Reshaping a minibinder against a Virgibacillus peptidoglycan-binding domain

The surface that the binder covered was built mainly from helices, with exposed nonpolar side chains in the middle and a polar rim formed by the start of the chain and nearby loops. It belonged to our target, a peptidoglycan-binding domain-containing protein from Virgibacillus, and the binder was a helical miniprotein of 63 residues. Every structure and outcome here was computed, with no affinity measurement behind it.

Target sequence: KTGNTTVGALIIGLQIELGIPNPVPTFGPATSRKFPGLAKQGKNEKPNNLIKILQGGFWCKGYNPGGFSGNFFEGTEKKVKEFESDVGIEPTGFVDSKLMKAILNTDGFRYNDKYPEYIRGVAFK

Starting binder: MSEKEEEEELSKLFKELKEFPGFGKGILAIILEAVKDGESDEKILAKLKGFLKKKKKKKKKKR

Modelled complex:
């Protein structure tokens, strides 16, 4: 059962990558402030751990990320747009801190007025 | 075990692990591989605890 420990571990990995000195398994305001955003890479860009963490978050939510390559190409962009549509926002293909927080949460999208239907319909595998 | 209790255990583990050099790289590798392999929360905790034991064992043997 994939659950809070897995998501918490991904958040700690994210905070390590962002250079946060005391990583904790909570996606808080400091994480949001430091998160640079993720978008489709240019063809010569190298894989990176932030994208691997994104792909891990999708895996935990039951979205097939197309792999754990650390590359944000067409496959990952498609999943980002699917997720945006599922939560009721414009499918830009851009992962801002708000979207990343939503992806990295077992209960982060628990029913609220911004993302009500998504939280109720998604389970961690 | 409640979700809050799991978060507290994970926090305590990482507080201990961050005292060791290179913990960030090793920890990230463990986390990403475990997620890729679809491992359970219990397995992930066990791997992190094992990593901590290895670090403590090396420290005890040296110096």
């Amino acid at each position: 059962k994939t659950g809070n420990t897995t998501v918490g571990a991904l958040i700690i990995g994210l905070q390590i990558e962002l250079g946060i000195p005391n990583p904790v398994p909570t996606f808080g305001p400091a994480t949001s402030r430091k998160f640079p955003g993720l978008a489709k890479q240019g063809k010569n860009e190298k894989p990176n751990n932030l994208i691997k963490i994104l792909q891990g978050g999708f895996w935990c939510k039951g979205y097939n990320p197309g792999g754990f390559s650390g590359n944000f190409f067409e496959g990952t962009e498609k999943k980002v747009k699917e997720f945006e549509s599922d939560v009721g926002i414009e499918p830009t293909g851009f992962v801002d801190s708000k979207l990343m927080k939503a992806i990295l949460n077992t209960d982060g999208f628990r029913y609220n007025d911004k993302y009500p239907e998504y939280i109720r319909g998604v389970a961690f595998k | 075990m409640s979700e809050k209790e799991e978060e507290e255990e994970l926090s305590k583990l990482f507080k201990e692990l961050k005292e060791f050099p290179g913990f960030g790289k090793g920890i990230l590798a463990i986390i990403l591989e475990a997620v890729k392999d679809g491992e359970s929360d219990e397995k992930i905790l066990a791997k992190l605890k094992g990593f901590l034991k290895k670090k403590k064992k090396k420290k005890k043997k040296k110096r």

At the start, the binder's first helix laid L10 and F14 against target I12. Its second helix crossed the middle of the site, with L28 at target I53, I31 at A9 and L10, L32 at K52, and V35 at G56 and W59. From the third helix, binder D41 hydrogen-bonded to the target backbone from G3 to T6. Each trial altered the best design so far, which I will call the parent sequence.

Trial 1. With E7M and I44L, predicted affinity came out ahead of the parent sequence. In the first helix, glutamate 7 had only grazed target P25, whereas methionine settled against it, plausibly because a flexible, nonpolar chain suits a proline ring better than a carboxylate does. Position 44, in the third helix, stayed against target T6. Nearby, binder L10 exchanged target T5 and P25 for A9, and D41 gained a hydrogen bond to target T5 while losing one to K1. Both changes were kept, though their shares of the gain could not be separated.

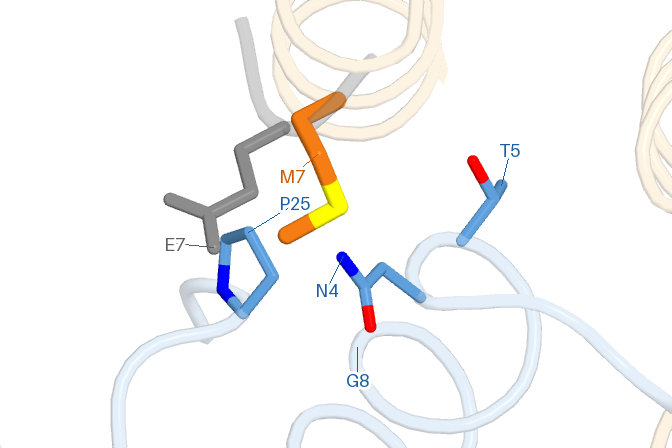
Close-up of E7M with target N4, T5, G8 and P25, showing the old side chain in gray, the new one in orange and target residues in blue. These views use one predicted model apiece and draw its polar contacts as dashes; the text goes by what most predictions agree on, which may be fewer bonds.

Trial 2. With F14E and L45H, the binder was predicted to rank far below the parent sequence. F14 had rested on target I12, and L45, in the third helix, on target T5. The variant could not be placed reliably, so its contacts were unknown. Putting a charge where an aromatic ring had covered an isoleucine was a likely cost, although the histidine may have contributed. Neither change was kept.

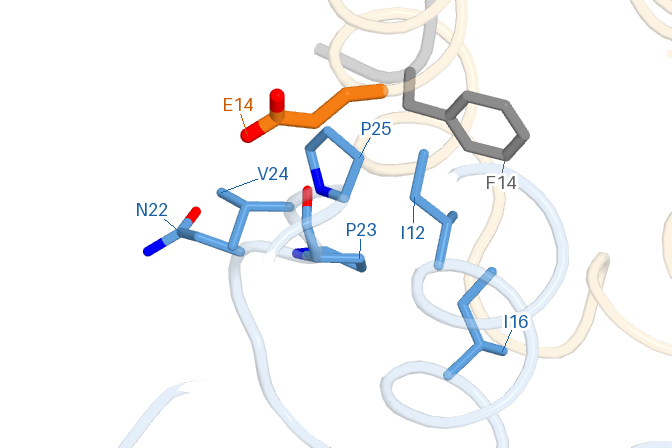
Close-up of F14E with target I12, I16, P23 and P25.

Trial 3. L28A with L45M gave a binder expected to be much looser than the parent sequence, and both were dropped. L28 had reached from the second helix to target N49 and I53, while L45 had met T5. Again no dependable complex emerged. Methionine preserved the nonpolar character at 45, so I would suspect the alanine, too short to cover I53, but the pair did not prove it.

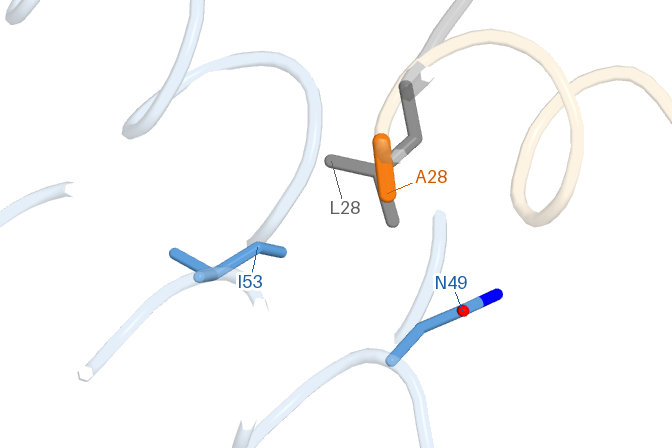
Close-up of L28A with target N49 and I53.

Trial 4. For K15R, K18I and V35I, computed affinity surpassed that of the parent sequence. Isoleucine 35 retained valine's contacts with target G56, W59 and C60 and its backbone hydrogen bond to W59, and reached T6 and L10 while leaving F68. Its extra carbon may have filled this hollow more completely. In the first helix, position 18 traded a hydrogen bond to target N22 for nonpolar contact with P23, and position 15 made no lasting contact in either form. Binder F14 also reached target I16, and M7 reached N4. All three changes went forward together.

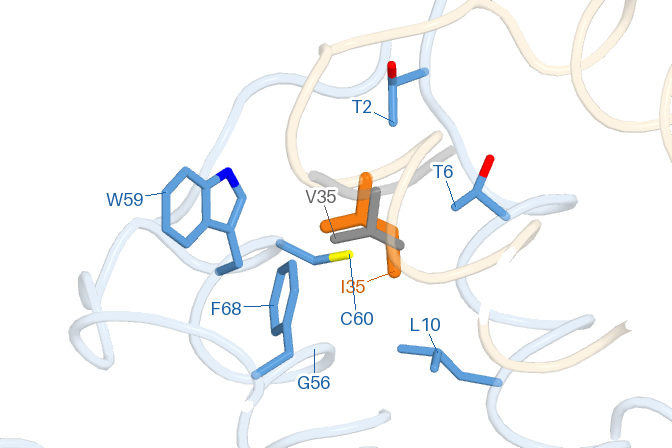
Close-up of V35I with target T6, L10, G56, W59, C60 and F68.

Trial 5. E6D with M7A placed the binder below the parent sequence in the predictions. Position 6 merely brushed target T5 with either acid. Methionine 7, however, had lain across target N4, G8 and P25, and alanine managed only a faint touch on P25. That lost coverage seemed the likelier cause, though aspartate is also less comfortable in a helix than glutamate. The parent sequence stood.

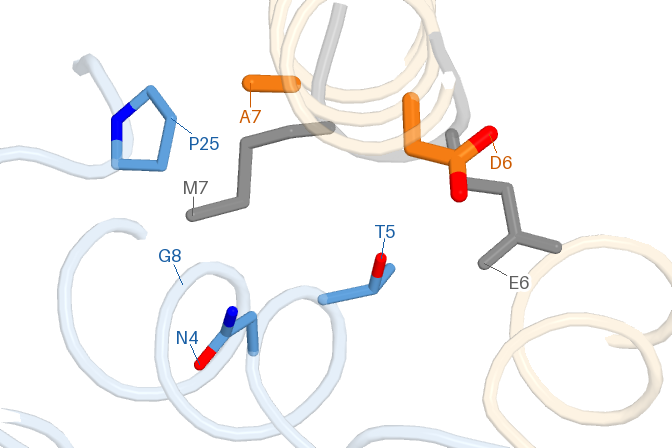
Close-up of M7A and E6D with target N4, T5, G8 and P25.

Trial 6. L28Y and L45D yielded a modelled binder much weaker than the parent sequence, and were discarded. Tyrosine kept leucine's contacts with target N49 and I53 and added hydrogen bonds to E17 and the G13 backbone. Binder F14 shifted from target I16 toward A9, and position 45 had no stable target contact before or after. These contacts did not explain so large a fall. The ring may have crowded the interface, or aspartate may have unsettled the third helix.

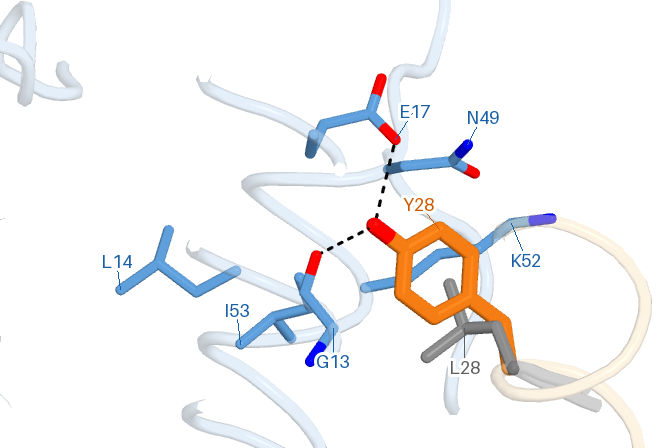
Close-up of L28Y with target G13, E17, N49 and I53.

Trial 7. After F14M and L45S, predicted affinity fell behind the parent sequence. Phenylalanine had bridged target I12 and I16, but methionine held only I12, suggesting that breadth mattered here as well as hydrophobicity. Serine 45 skimmed target T5, and binder I35 picked up target F68. Since the serine might also have cost something inside the binder, the cause remained uncertain. Both changes were left behind.

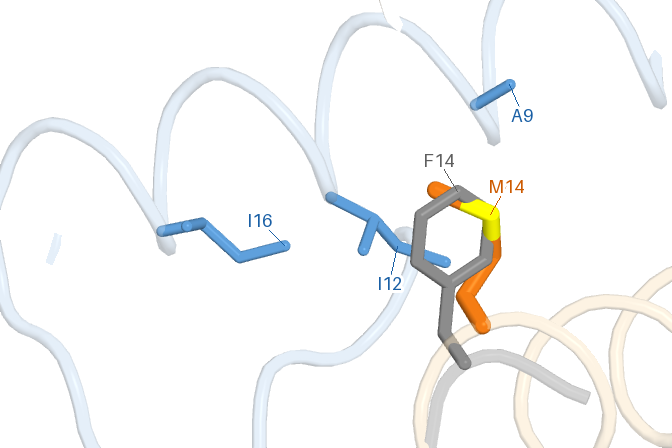
Close-up of F14M with target A9, I12 and I16.

Trial 8. With M7F, L44S and L45T, the binder's expected standing was far beneath the parent sequence. M7 had covered target N4, G8 and P25, L44 had touched T6, and L45 had no regular target partner. The variant had no trustworthy binding geometry. A rigid ring may have fitted poorly at 7, or two small polar residues may have weakened the third helix. None was retained.

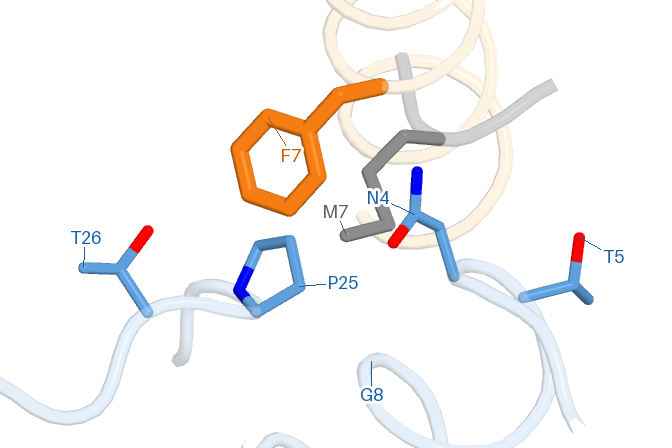
Close-up of M7F with target N4, T5, G8 and P25.

Trial 9. L28H with I35R was predicted to bind far more loosely than the parent sequence. L28 had covered target N49 and I53, and I35 had sat among T6, L10, G56, W59 and C60. With no reliable complex to inspect, I could only infer that burying polar groups, especially a charged arginine, was costly in these largely nonpolar sites. Both changes were rejected.

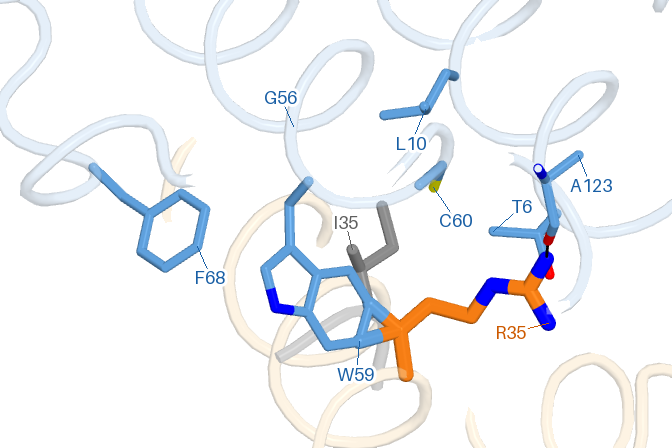
Close-up of I35R with target T6, L10, G56, W59 and C60.

Trial 10. For F14R and L32R, computed affinity landed well short of the parent sequence, and neither was adopted. F14 had spanned target I12 and I16, while L32 had lain against K52 and F68. The variant's position on the target was unresolved. Both changes replaced nonpolar cover with positive charge, and arginine 32 might also have been repelled by target K52.

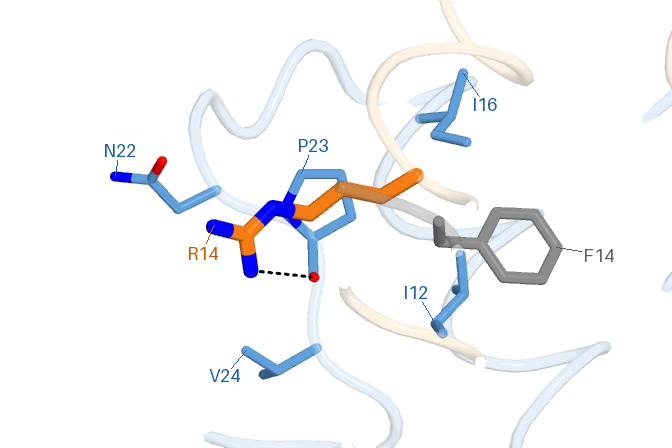
Close-up of F14R with target I12, I16 and P23.

Trial 11. With E6D, I18N and L32A, the binder was modelled far below the parent sequence. Aspartate 6 stayed at the fringe of target T5. Asparagine 18 only brushed target I16 and P23, where isoleucine had sat firmly against P23, and alanine 32 kept F68 but lost K52. Binder M7 and F14 gained target T5 and A9, respectively. Thinner nonpolar coverage at two sites was a reasonable explanation, and the parent sequence remained.

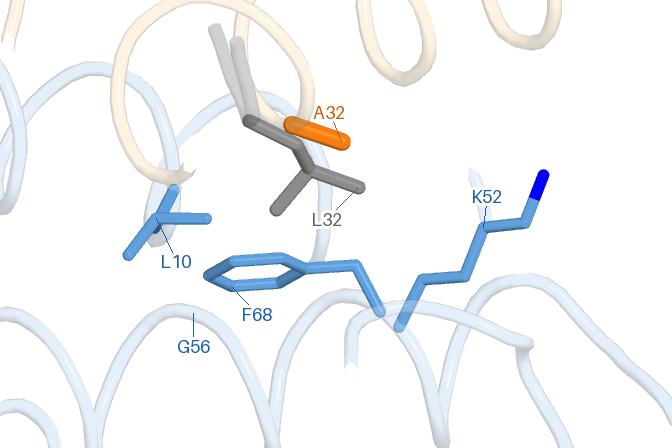
Close-up of L32A with target L10, K52, G56 and F68.

Trial 12. L32Y and S40Q made the expected binding much weaker than that of the parent sequence. Tyrosine 32 held target K52 but lost F68, and binder F14 again slipped from target I16 toward A9. In the loop before the third helix, glutamine 40 met target T2, where serine had just grazed K1. The bulkier ring may have shifted how the helices sat. Neither change survived.

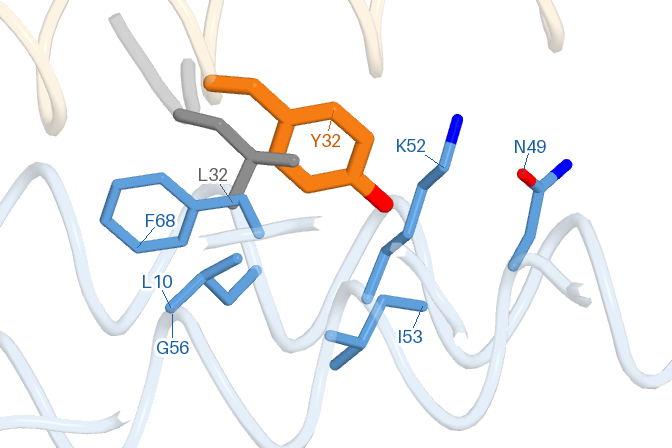
Close-up of L32Y with target K52, I53, G56 and F68.

Trial 13. With I27F and A34V, both in the second helix, predicted affinity rose above the parent sequence. Isoleucine 27 had made no persistent target contact, but phenylalanine reached I12 and I16, joining binder F14 on that nonpolar patch. Valine 34 added only a light touch on target T6, so the ring was the more plausible contributor. Binder F14 also took over target P23 from I18, while M7 and L44 gained target T5. Both changes entered the parent sequence.

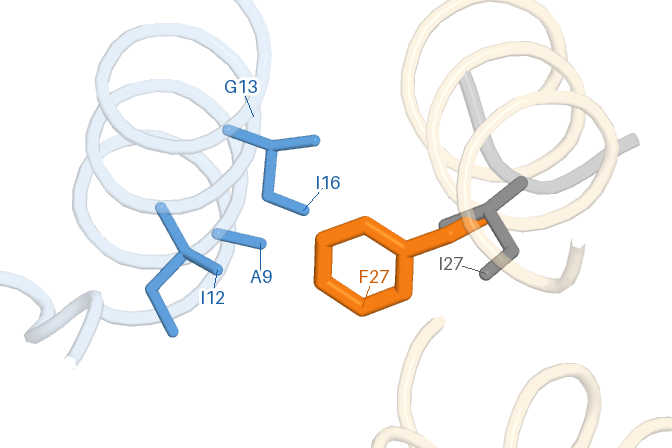
Close-up of I27F with target A9, I12, G13 and I16.

Trial 14. L32Y with E39Q ranked far under the parent sequence in the predictions, and was set aside. Tyrosine retained target K52 and F68 this time, and loop position 39 went from slight contact to a backbone hydrogen bond with target T2. However, binder L28 lost target N49, and I35 lost its backbone bond to W59. Tyrosine 32 had now fared badly with two different partners, which strengthened the suspicion that it disturbed the seating of the second helix.

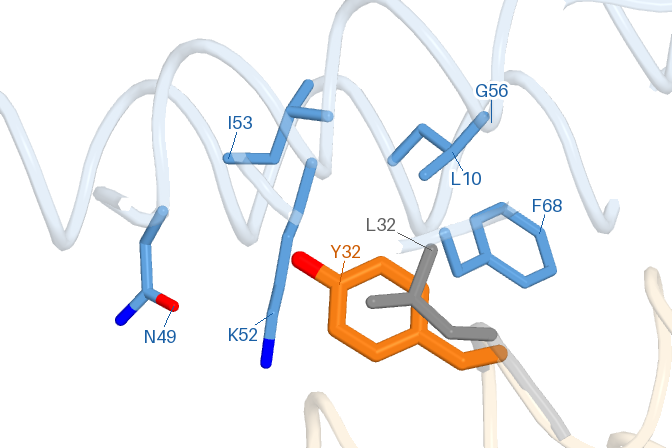
Close-up of L32Y with target N49, K52, I53 and F68.

Trial 15. E3K, F14Y and I35V gave a binder predicted to be much looser than the parent sequence. Near the start of the first helix, lysine 3 exchanged a hydrogen bond to target N4 for one to T106 and a salt bridge with D107. Tyrosine 14 kept target I12, I16 and P23, but neighboring binder F27 moved from I16 toward A9. Valine 35 gave up target T6 and L10 while gaining F68. A less filled hollow and a hydroxyl on a nonpolar patch may have outweighed the new polar contacts. All three changes were dropped.

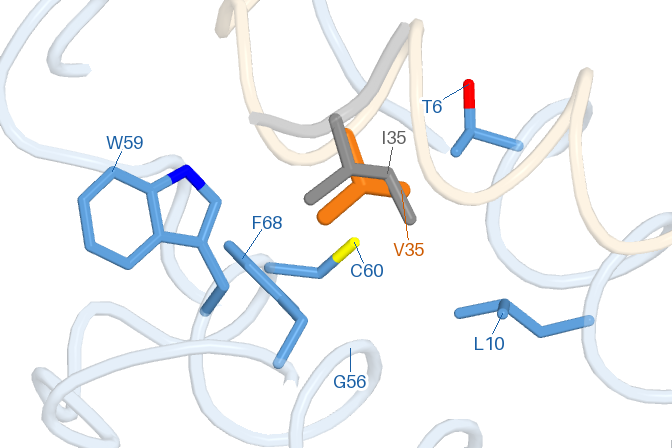
Close-up of I35V with target T6, L10, G56, W59, C60 and F68.

Trial 16. With E6K and G38D, computed affinity came out ahead of the parent sequence. Lysine 6 lay against target T5, as glutamate had. In the loop, glycine 38 had scarcely met target T2, whereas aspartate hydrogen-bonded to W59 and paired its backbone with that of K1. Binder E39 added a backbone bond to target T2. This fastening of the loop may have outweighed binder E3 losing its bond to target N4 and binder L10 losing G8. Both changes were kept.

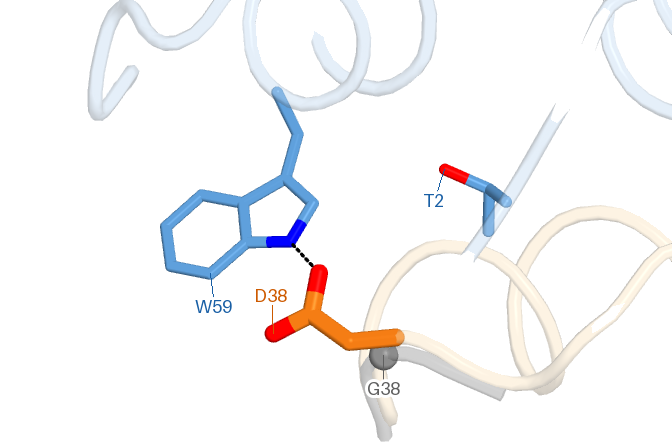
Close-up of G38D with target T2 and W59.

That last variant was the best overall. It carried E6K, M7 from E7M, K15R, K18I, I27F, A34V, V35I, G38D and I44L, and was predicted to bind far better than the starting design, with a confidently modelled interface.

Final binder: MSEKEKMEELSKLFRELIEFPGFGKGFLAIILEVIKDDESDEKLLAKLKGFLKKKKKKKKKKR

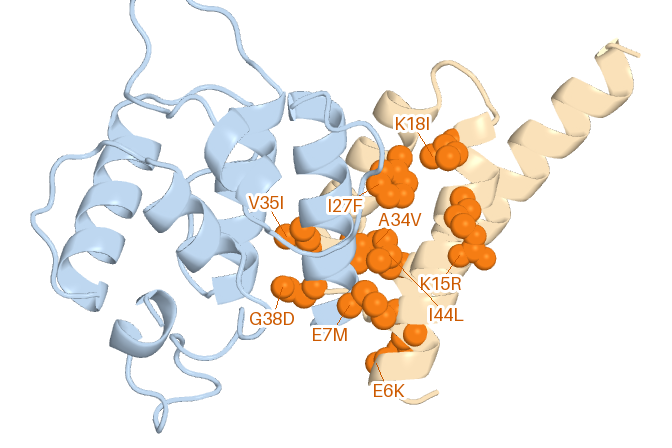
The whole final complex, with the target in pale blue, the binder in pale orange and side chains that differ from the start as orange spheres.

So what did this target want? Because changes came in groups, each preference is an inference. The predictions favored a continuous nonpolar face: phenylalanines at binder positions 14 and 27 over target I12 and I16, methionine at 7 against P25, leucines at 28 and 32 against I53 and K52, and isoleucine at 35 beside W59. Binder L10 and I31 completed that face but were never varied. At the rim, the predictions favored hydrogen bonds to the start of the target chain, from D38, E39 and the unchanged D41, with leucine at 44 against T5 and T6.

The modelled outcomes argued against charged or polar groups at 14, 28, 32 and 35, alanine at 7, 28 or 32, and tyrosine at 28 or 32, even when a variant gained hydrogen bonds. They also supported leaving L45 alone, since every variant that replaced it ranked lower, although other changes could have been responsible each time.